# A nanobody against a dinitrogenase iron-molybdenum cofactor biosynthesis domain

The starting design is a 124-residue nanobody (VHH) whose position on the target is unresolved: it cannot be placed with confidence. The target is a dinitrogenase iron-molybdenum cofactor biosynthesis domain-containing protein from Bacillota, and the sequence used may be just one domain of it. All structures and outcomes here are computed predictions, with no laboratory measurement behind them.

Target sequence: MNIAVAADGQNLNSEVSEQFNSCNYLLIVNMNNSNIIAIKNGDDLSEEKLANEVINYDCEAIITGKLNSTAFEILTAACVTRYFGVGYSVETALNLMEQQLLKYIKNPEGTDKCEGHHHKH

Starting nanobody: QVQLQQSGGGLVQAGGSLRLSCAASGRTSDINGVGWFRQAPGKEREFVGGIAFLRNRKTYADSVRGRFTISRDDAKATVYLQMNSLKPEDTAVYYCATNTGLIYSLSESDMDIWGQGTQVTVSS

Co-folded model of the target and the binder:
Amino acid sequence: MNIAVAADGQNLNSEVSEQFNSCNYLLIVNMNNSNIIAIKNGDDLSEEKLANEVINYDCEAIITGKLNSTAFEILTAACVTRYFGVGYSVETALNLMEQQLLKYIKNPEGTDKCEGHHHKH
Amino acid sequence: QVQLQQSGGGLVQAGGSLRLSCAASGRTSDINGVGWFRQAPGKEREFVGGIAFLRNRKTYADSVRGRFTISRDDAKATVYLQMNSLKPEDTAVYYCATNTGLIYSLSESDMDIWGQGTQVTVSS
Repeated sequence: MNIAVAADGQNLNSEVSEQFNSCNYLLIVNMNNSNIIAIKNGDDLSEEKLANEVINYDCEAIITGKLNSTAFEILTAACVTRYFGVGYSVETALNLMEQQLLKYIKNPEGTDKCEGHHHKH
Repeated sequence: QVQLQQSGGGLVQAGGSLRLSCAASGRTSDINGVGWFRQAPGKEREFVGGIAFLRNRKTYADSVRGRFTISRDDAKATVYLQMNSLKPEDTAVYYCATNTGLIYSLSESDMDIWGQGTQVTVSS
């Protein structure tokens, strides 16, 4: 089971990023073996490409801050559960997600015509 | 930067015990786990066991399962390898390793920071 985390650093002590599109790293965490892949958010990555990485790694969920409508729509269409994790370290946010204590991200812009899907796990 | 300093090891009779230490210094928040590897003379280096700090997941090679135990002292940034019921075939140089790069796993190929190595010799 892979979980994506938009983060300001590449390790478990890093903070969840306040905004998905401006995170420093997208972390792909395998919850079964604890492997981590850190994808650097460089100048050549668009919000679309970053959201597609979440899908490319078969992530069931993402933990992040604010999602703009483009990323929200891409992730919702792929049935990726979206959790709001601002204020926590990567490790703490992952623990809270497993305990079902993180809130879901609603449509943050209110500019698209559908709300998308929410999946409870 | 992260540095790993090893201690422990030595000569022990078969059936005996040893504890190896792997102390991290420097930017210790940059590591997400520690792996233990060993290399006997004339053989390739092999995985012994490791700990991922996420959920404190411990993994052991089949050859040492039930005899070796990994533990962690977070306050000292130190990981230990407790080796019990030692056999002559456990004789090797033991290394601890970690990674600070973009990929973290317990795989040897992902390790970029290595301790200096500690000789363990088990006499029959």

Residues are numbered sequentially along each chain, without an antibody numbering scheme. Each trial makes a substitution in the reference, the best design up to that point, and is compared with it.

## The binder's CDR2 and CDR3 loops

Trial 1 makes Leu54Pro in CDR2, and what this does to predicted binding is weaken it. Neither version has a reliable pose, so contacts cannot explain the difference. In general, proline restricts the backbone and removes an amide hydrogen as well as shortening the side chain. Leu54 stays.

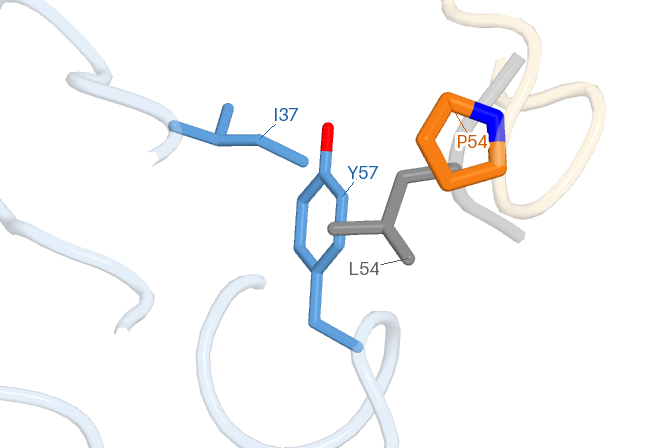
Leu54Pro near target Ile37 and Tyr57, with the old binder laid onto the new pose, the old side chain in gray, the new one in orange and target residues in blue. These views use one predicted model apiece and draw its polar contacts as dashes; some don't hold up in repeat predictions, and the text doesn't count them.

Trial 2 tests Leu54Lys, and the expected effect on affinity is detrimental. A long, positively charged side chain replaces a hydrophobic one, but the placement remains uncertain and no particular interaction can be blamed. The reference is unchanged.

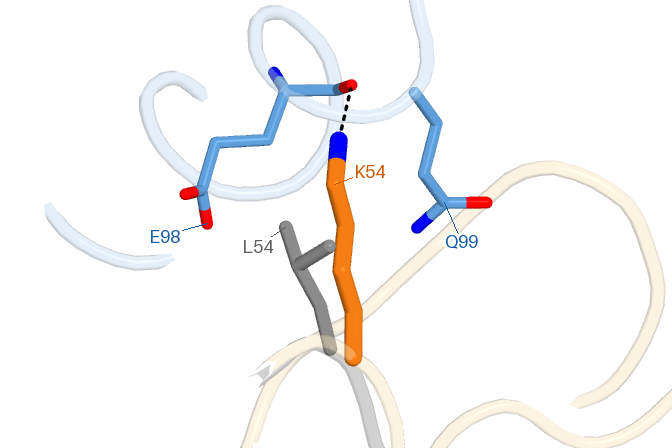
Leu54Lys near target Glu98 and Gln99, with the old binder laid onto the new pose.

In trial 3, the CDR3 variant Ser105Gly is predicted to perform worse against the target than the reference. Glycine removes the side chain and makes a loop more flexible. With no trustworthy pose before or after, it is unclear whether either change is the cause. Ser105 is kept.

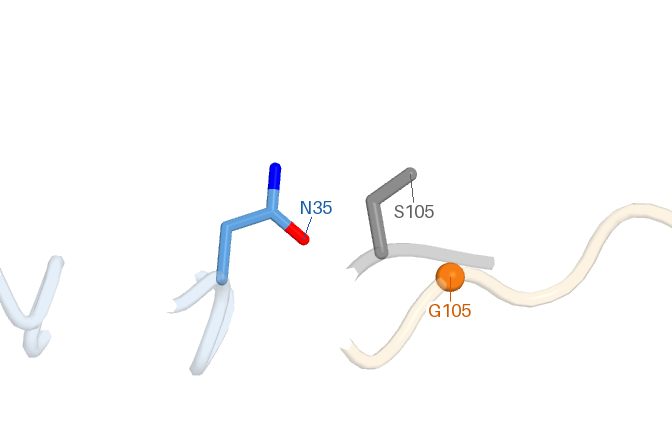
Ser105Gly, shown with target Asn35.

Trial 4 makes Leu54Ile, which weakens computed binding. Isoleucine matches leucine in size and hydrophobic character but branches closer to the backbone. Shape may therefore matter here, although the binder's position is still too uncertain to show how. The substitution is dropped.

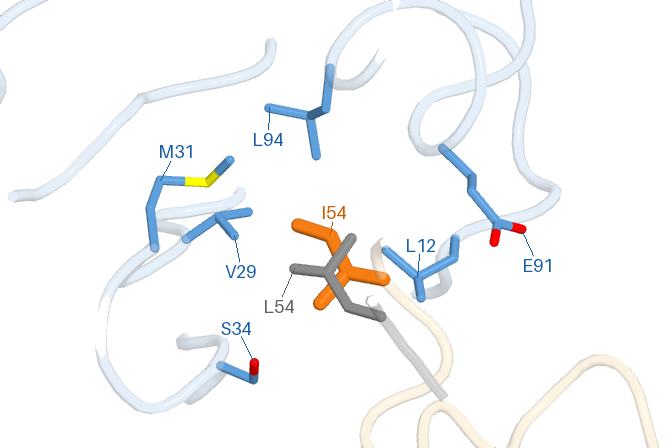
Leu54Ile, shown with target Leu12, Val29, Met31, Ser34, Glu91 and Leu94.

Trial 5 tests Phe53Leu in CDR2, with a detrimental effect on predicted affinity. An aromatic ring gives way to a smaller aliphatic side chain. Neither version settles on the target, so the loss has no explanation in contacts. The starting design remains the reference.

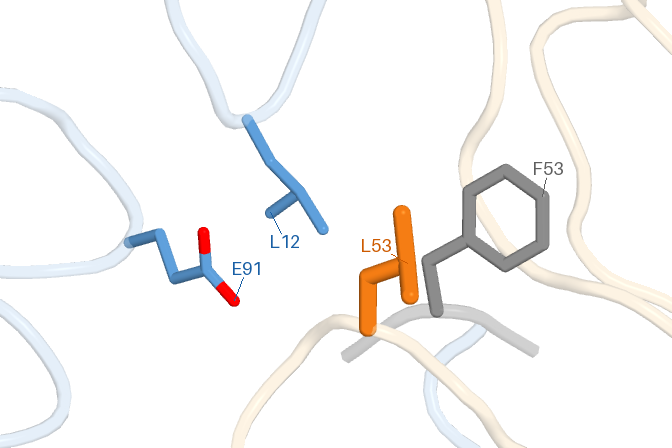
Phe53Leu, shown with target Leu12 and Glu91.

## The target's Ser34–Ala38 strand and nearby helix

In trial 6, the CDR3 variant Ile103Arg is predicted to perform better against the target than the reference. The binder now takes up a credible pose, in which Arg103 rests against Ile37 on a strand of the target. Arginine has a long hydrocarbon stem that can cover a hydrophobic neighbour while its charged tip stays in water, which may suit this spot. No salt bridge from it appears. Ile103Arg is carried into the new reference.

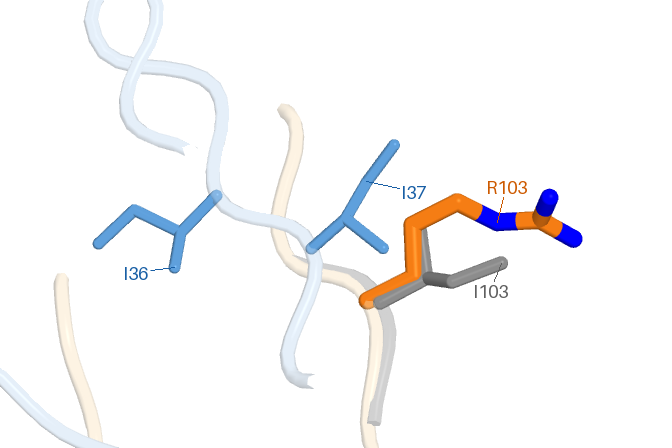
Ile103Arg, shown with target Ile36 and Ile37.

Trial 7 makes Arg55Gly in CDR2, and what this does to modelled binding is weaken it greatly. In the reference, Arg55 forms a salt bridge with Glu98 on a target helix and donates a hydrogen bond to the backbone of target Met31. Glycine can do neither, and the variant no longer has a dependable pose. Arg55 probably anchors this side of the interface, though glycine's flexibility could add to the loss. The arginine is retained.

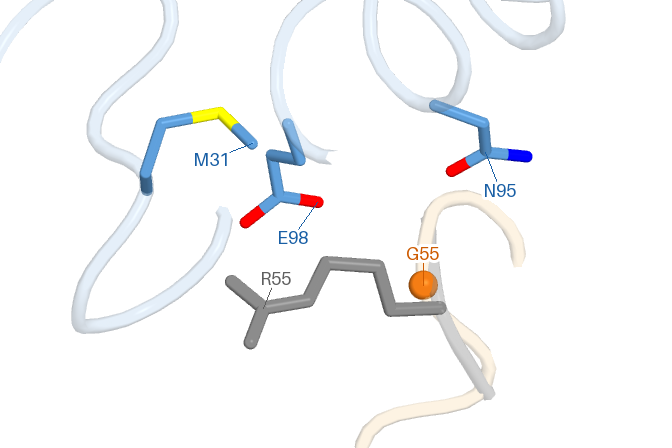
Arg55Gly with target Met31, Asn95 and Glu98, the variant laid onto the earlier design's pose.

Trial 8 tests Ser107Asp in CDR3, and the expected effect on affinity is beneficial. Neither serine nor aspartate keeps up a contact with the target, so direct interactions do not account for the gain. An influence on the loop's shape or overall charge is possible but unproven. Asp107 joins Arg103 in the reference.

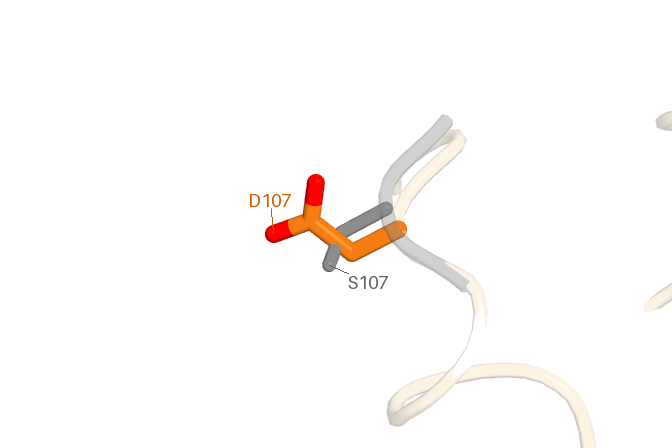
Ser107Asp, with no target residue close enough to be drawn.

## The target's Gln10–Asn13 loop and adjoining strand

In trial 9, the CDR1 variant Asn32Ala is predicted to perform far worse against the target than the reference. The binder's Asn32 hydrogen-bonds to the backbone of target Leu12 and lies against the side of that residue and target Ile36, touching both the loop and the strand. With alanine, the binder can no longer be placed reliably. The likely reason is that a methyl group neither supplies the hydrogen bond nor fills the same space. Asn32 stays.

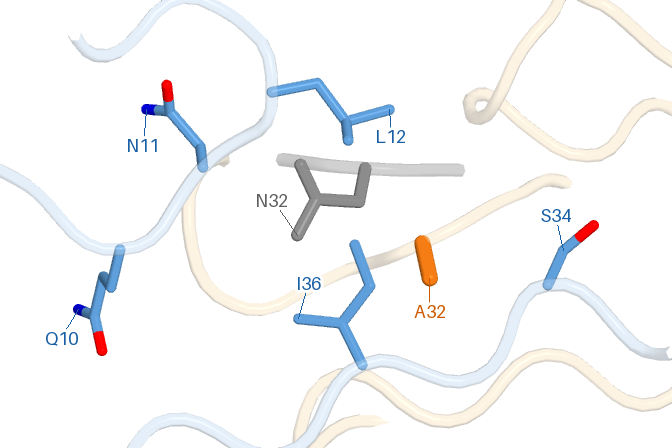
Binder Asn32Ala, shown with target Gln10, Asn11, Leu12, Ser34 and Ile36.

Trial 10 makes Tyr104His in CDR3, which strengthens predicted binding. Tyr104 holds target Ile36 through a hydrogen bond between their backbones. His104 preserves that bond, fits closely against Ile36 and adds a hydrogen bond to target Gln10. Its smaller ring, with nitrogens able to donate or accept hydrogen bonds, plausibly suits a site that is partly hydrophobic and partly polar.

The surroundings shift too. The binder's Asn32 gains a hydrogen bond to the backbone of target Gln10, and its Arg57 comes to rest against target Ser34, while the backbones of binder Thr100 and Gly101 lose their hydrogen bonds to Gln10. The benefit may come from this whole rearrangement. His104 is carried forward with Arg103 and Asp107.

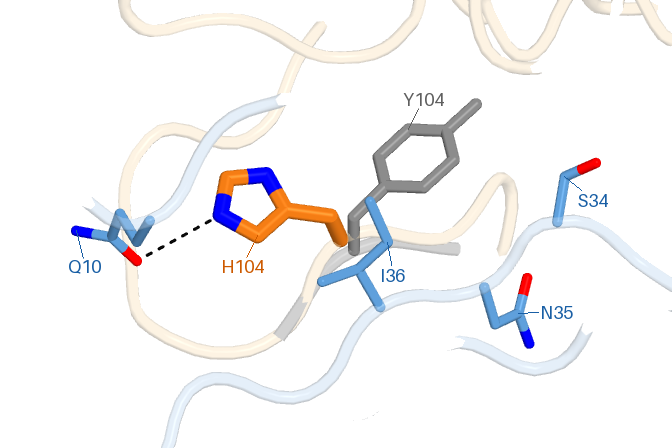
Tyr104His, shown with target Gln10, Ser34, Asn35 and Ile36.

Trial 11 tests Ala52Lys in CDR2, and the computed effect on affinity is detrimental. Ala52 only grazes target Ser34. Lys52 presses against that serine and hydrogen-bonds to target Asn35 and the backbone of target Asn33, and binder Thr100 regains its backbone bond to target Gln10. These added contacts do not explain a loss. One possibility is that confining a flexible, charged side chain among neutral partners costs more than the new bonds return. Ala52 is kept.

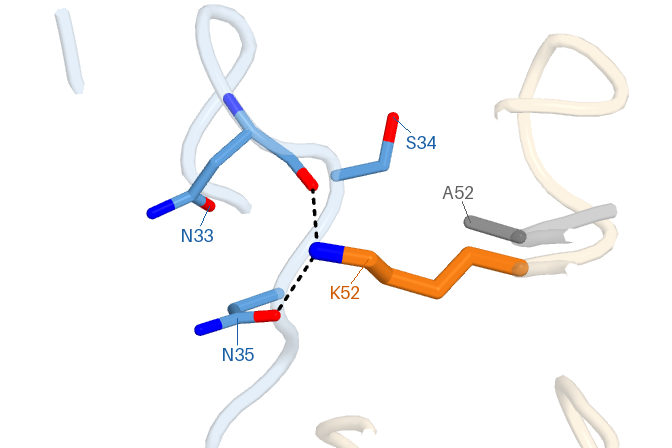
Ala52Lys, shown with target Asn33, Ser34 and Asn35.

In trial 12, the Ser105Asp variant is predicted to perform on par with the reference. Serine and aspartate both sit against target Asn35, and the added charge finds no new partner. Taken with the earlier glycine result, this suggests that a small polar side chain serves here whether charged or neutral, although glycine was tested in a design without a settled pose. Ser105 remains.

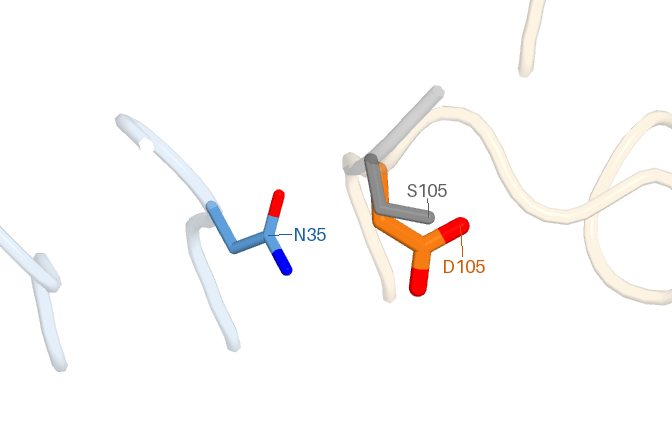
Ser105Asp, shown with target Asn35.

## CDR1 and CDR2 around target Asn11 and Leu12

Trial 13 makes Asp30Glu in CDR1, which leaves predicted binding about as it is. Both acidic residues just brush target Asn11. The extra methylene group brings no new interaction, as would be expected at the rim of an interface. The reference keeps Asp30.

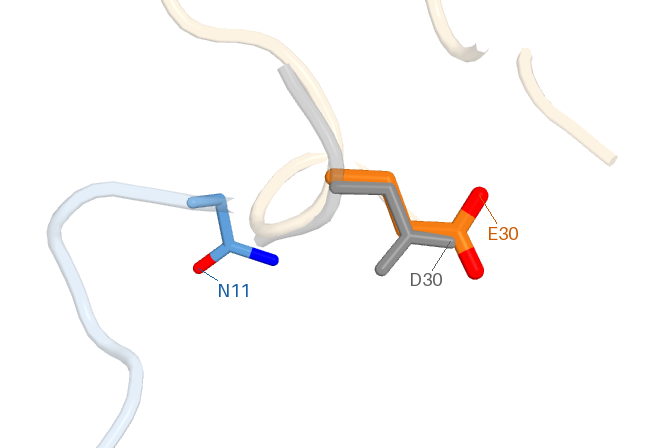
Asp30Glu, shown with target Asn11.

Trial 14 tests Ser29Gly in CDR1, and little or no effect on affinity is expected. Ser29 hydrogen-bonds to target Asn11 through its backbone, and glycine does the same. The serine hydroxyl therefore seems to contribute little. The reference is unchanged.

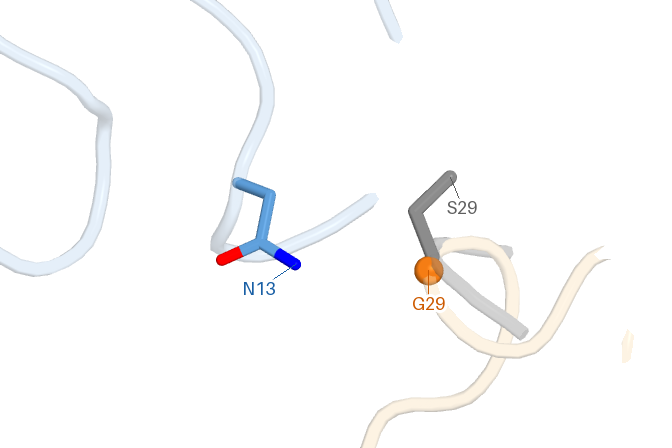
Ser29Gly, shown with target Asn13.

In trial 15, the Leu54Val variant is predicted to perform worse against the target than the reference. Leu54 nestles against target Leu12, Ser34 and Leu94, and its backbone hydrogen-bonds to Ser34. Val54 keeps that bond and the contacts with Leu12 and Ser34. It picks up target Val29 and Ile36 but no longer reaches Leu94 on the helix.

Leucine's length and branching appear to suit this largely hydrophobic patch. That reading also fits the earlier trials, despite their uncertain poses: proline is short and rigid, lysine is charged, and isoleucine, like valine, branches next to the backbone. Leu54 stays.

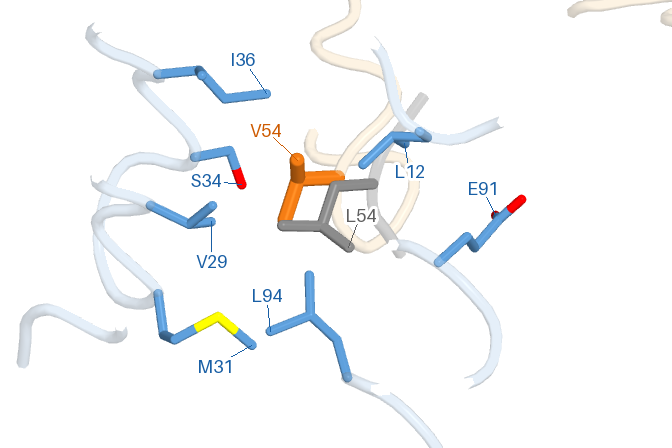
Leu54Val, shown with target Leu12, Val29, Met31, Ser34, Ile36, Glu91 and Leu94.

Trial 16 makes Ser29Ile, and what this does to modelled binding is leave it essentially as is. The backbone hydrogen bond to target Asn11 disappears, and the larger side chain leans on target Asn13 instead. The two changes may offset each other, or neither may matter much. Since glycine is also tolerated, the position appears permissive. Ser29 is retained.

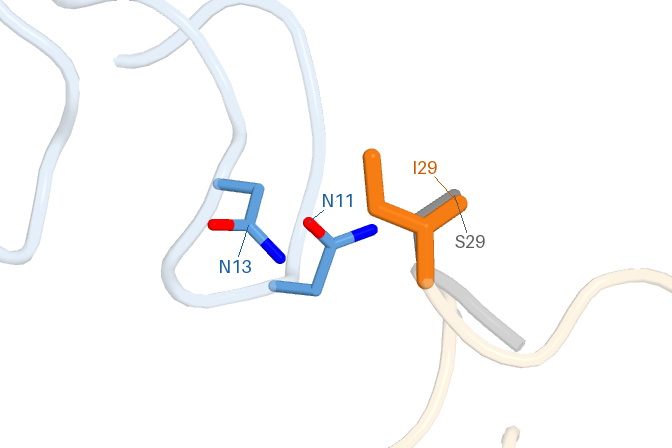
Ser29Ile, shown with target Asn11 and Asn13.

## The final design

The best design overall is Ile103Arg/Tyr104His/Ser107Asp, with all of its substitutions in CDR3. It is predicted to bind far better than the starting nanobody, and its interface is modelled with moderate confidence.

Final nanobody: QVQLQQSGGGLVQAGGSLRLSCAASGRTSDINGVGWFRQAPGKEREFVGGIAFLRNRKTYADSVRGRFTISRDDAKATVYLQMNSLKPEDTAVYYCATNTGLRHSLDESDMDIWGQGTQVTVSS

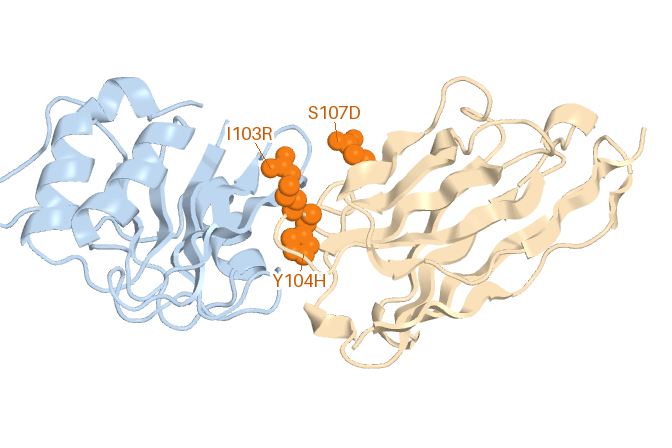
The whole final complex, with the target in pale blue, the binder in pale orange and the side chains that differ from the start as orange spheres.

## What the target wants from a binder

The predictions favor a CDR3 that pairs with the target's exposed strand. Binder Leu102 and His104 make backbone-to-backbone hydrogen bonds with target Ala38 and Ile36 respectively and lie against those same residues. At position 104, histidine is preferred to tyrosine and also reaches target Gln10. Serine or aspartate serves at 105, beside target Asn35. Arginine at 103 and aspartate at 107 are favored too, though neither is among the final model's steady contacts, so their roles are less certain.

In CDR1, the predictions favor asparagine at 32, which hydrogen-bonds to the backbone of target Gln10 and Leu12 and fits against target Asn11 and Ile36. In CDR2, they favor leucine at 54 for the patch around target Leu12 and Leu94, and arginine at 55 for the salt bridge to target Glu98. Binder Arg57, which was not varied, hydrogen-bonds to the backbone of target Asn32 and lies along target Asn33 and Ser34.

The largest predicted losses come from cutting back the side chains of binder Asn32 or Arg55. Also best avoided are the tested replacements for Leu54, even the conservative ones, and lysine in place of the small Ala52. Leucine at 53 and glycine at 105 are disfavored on weaker structural evidence. Binder positions 29 and 30 tolerate the substitutions tried, with no predicted gain.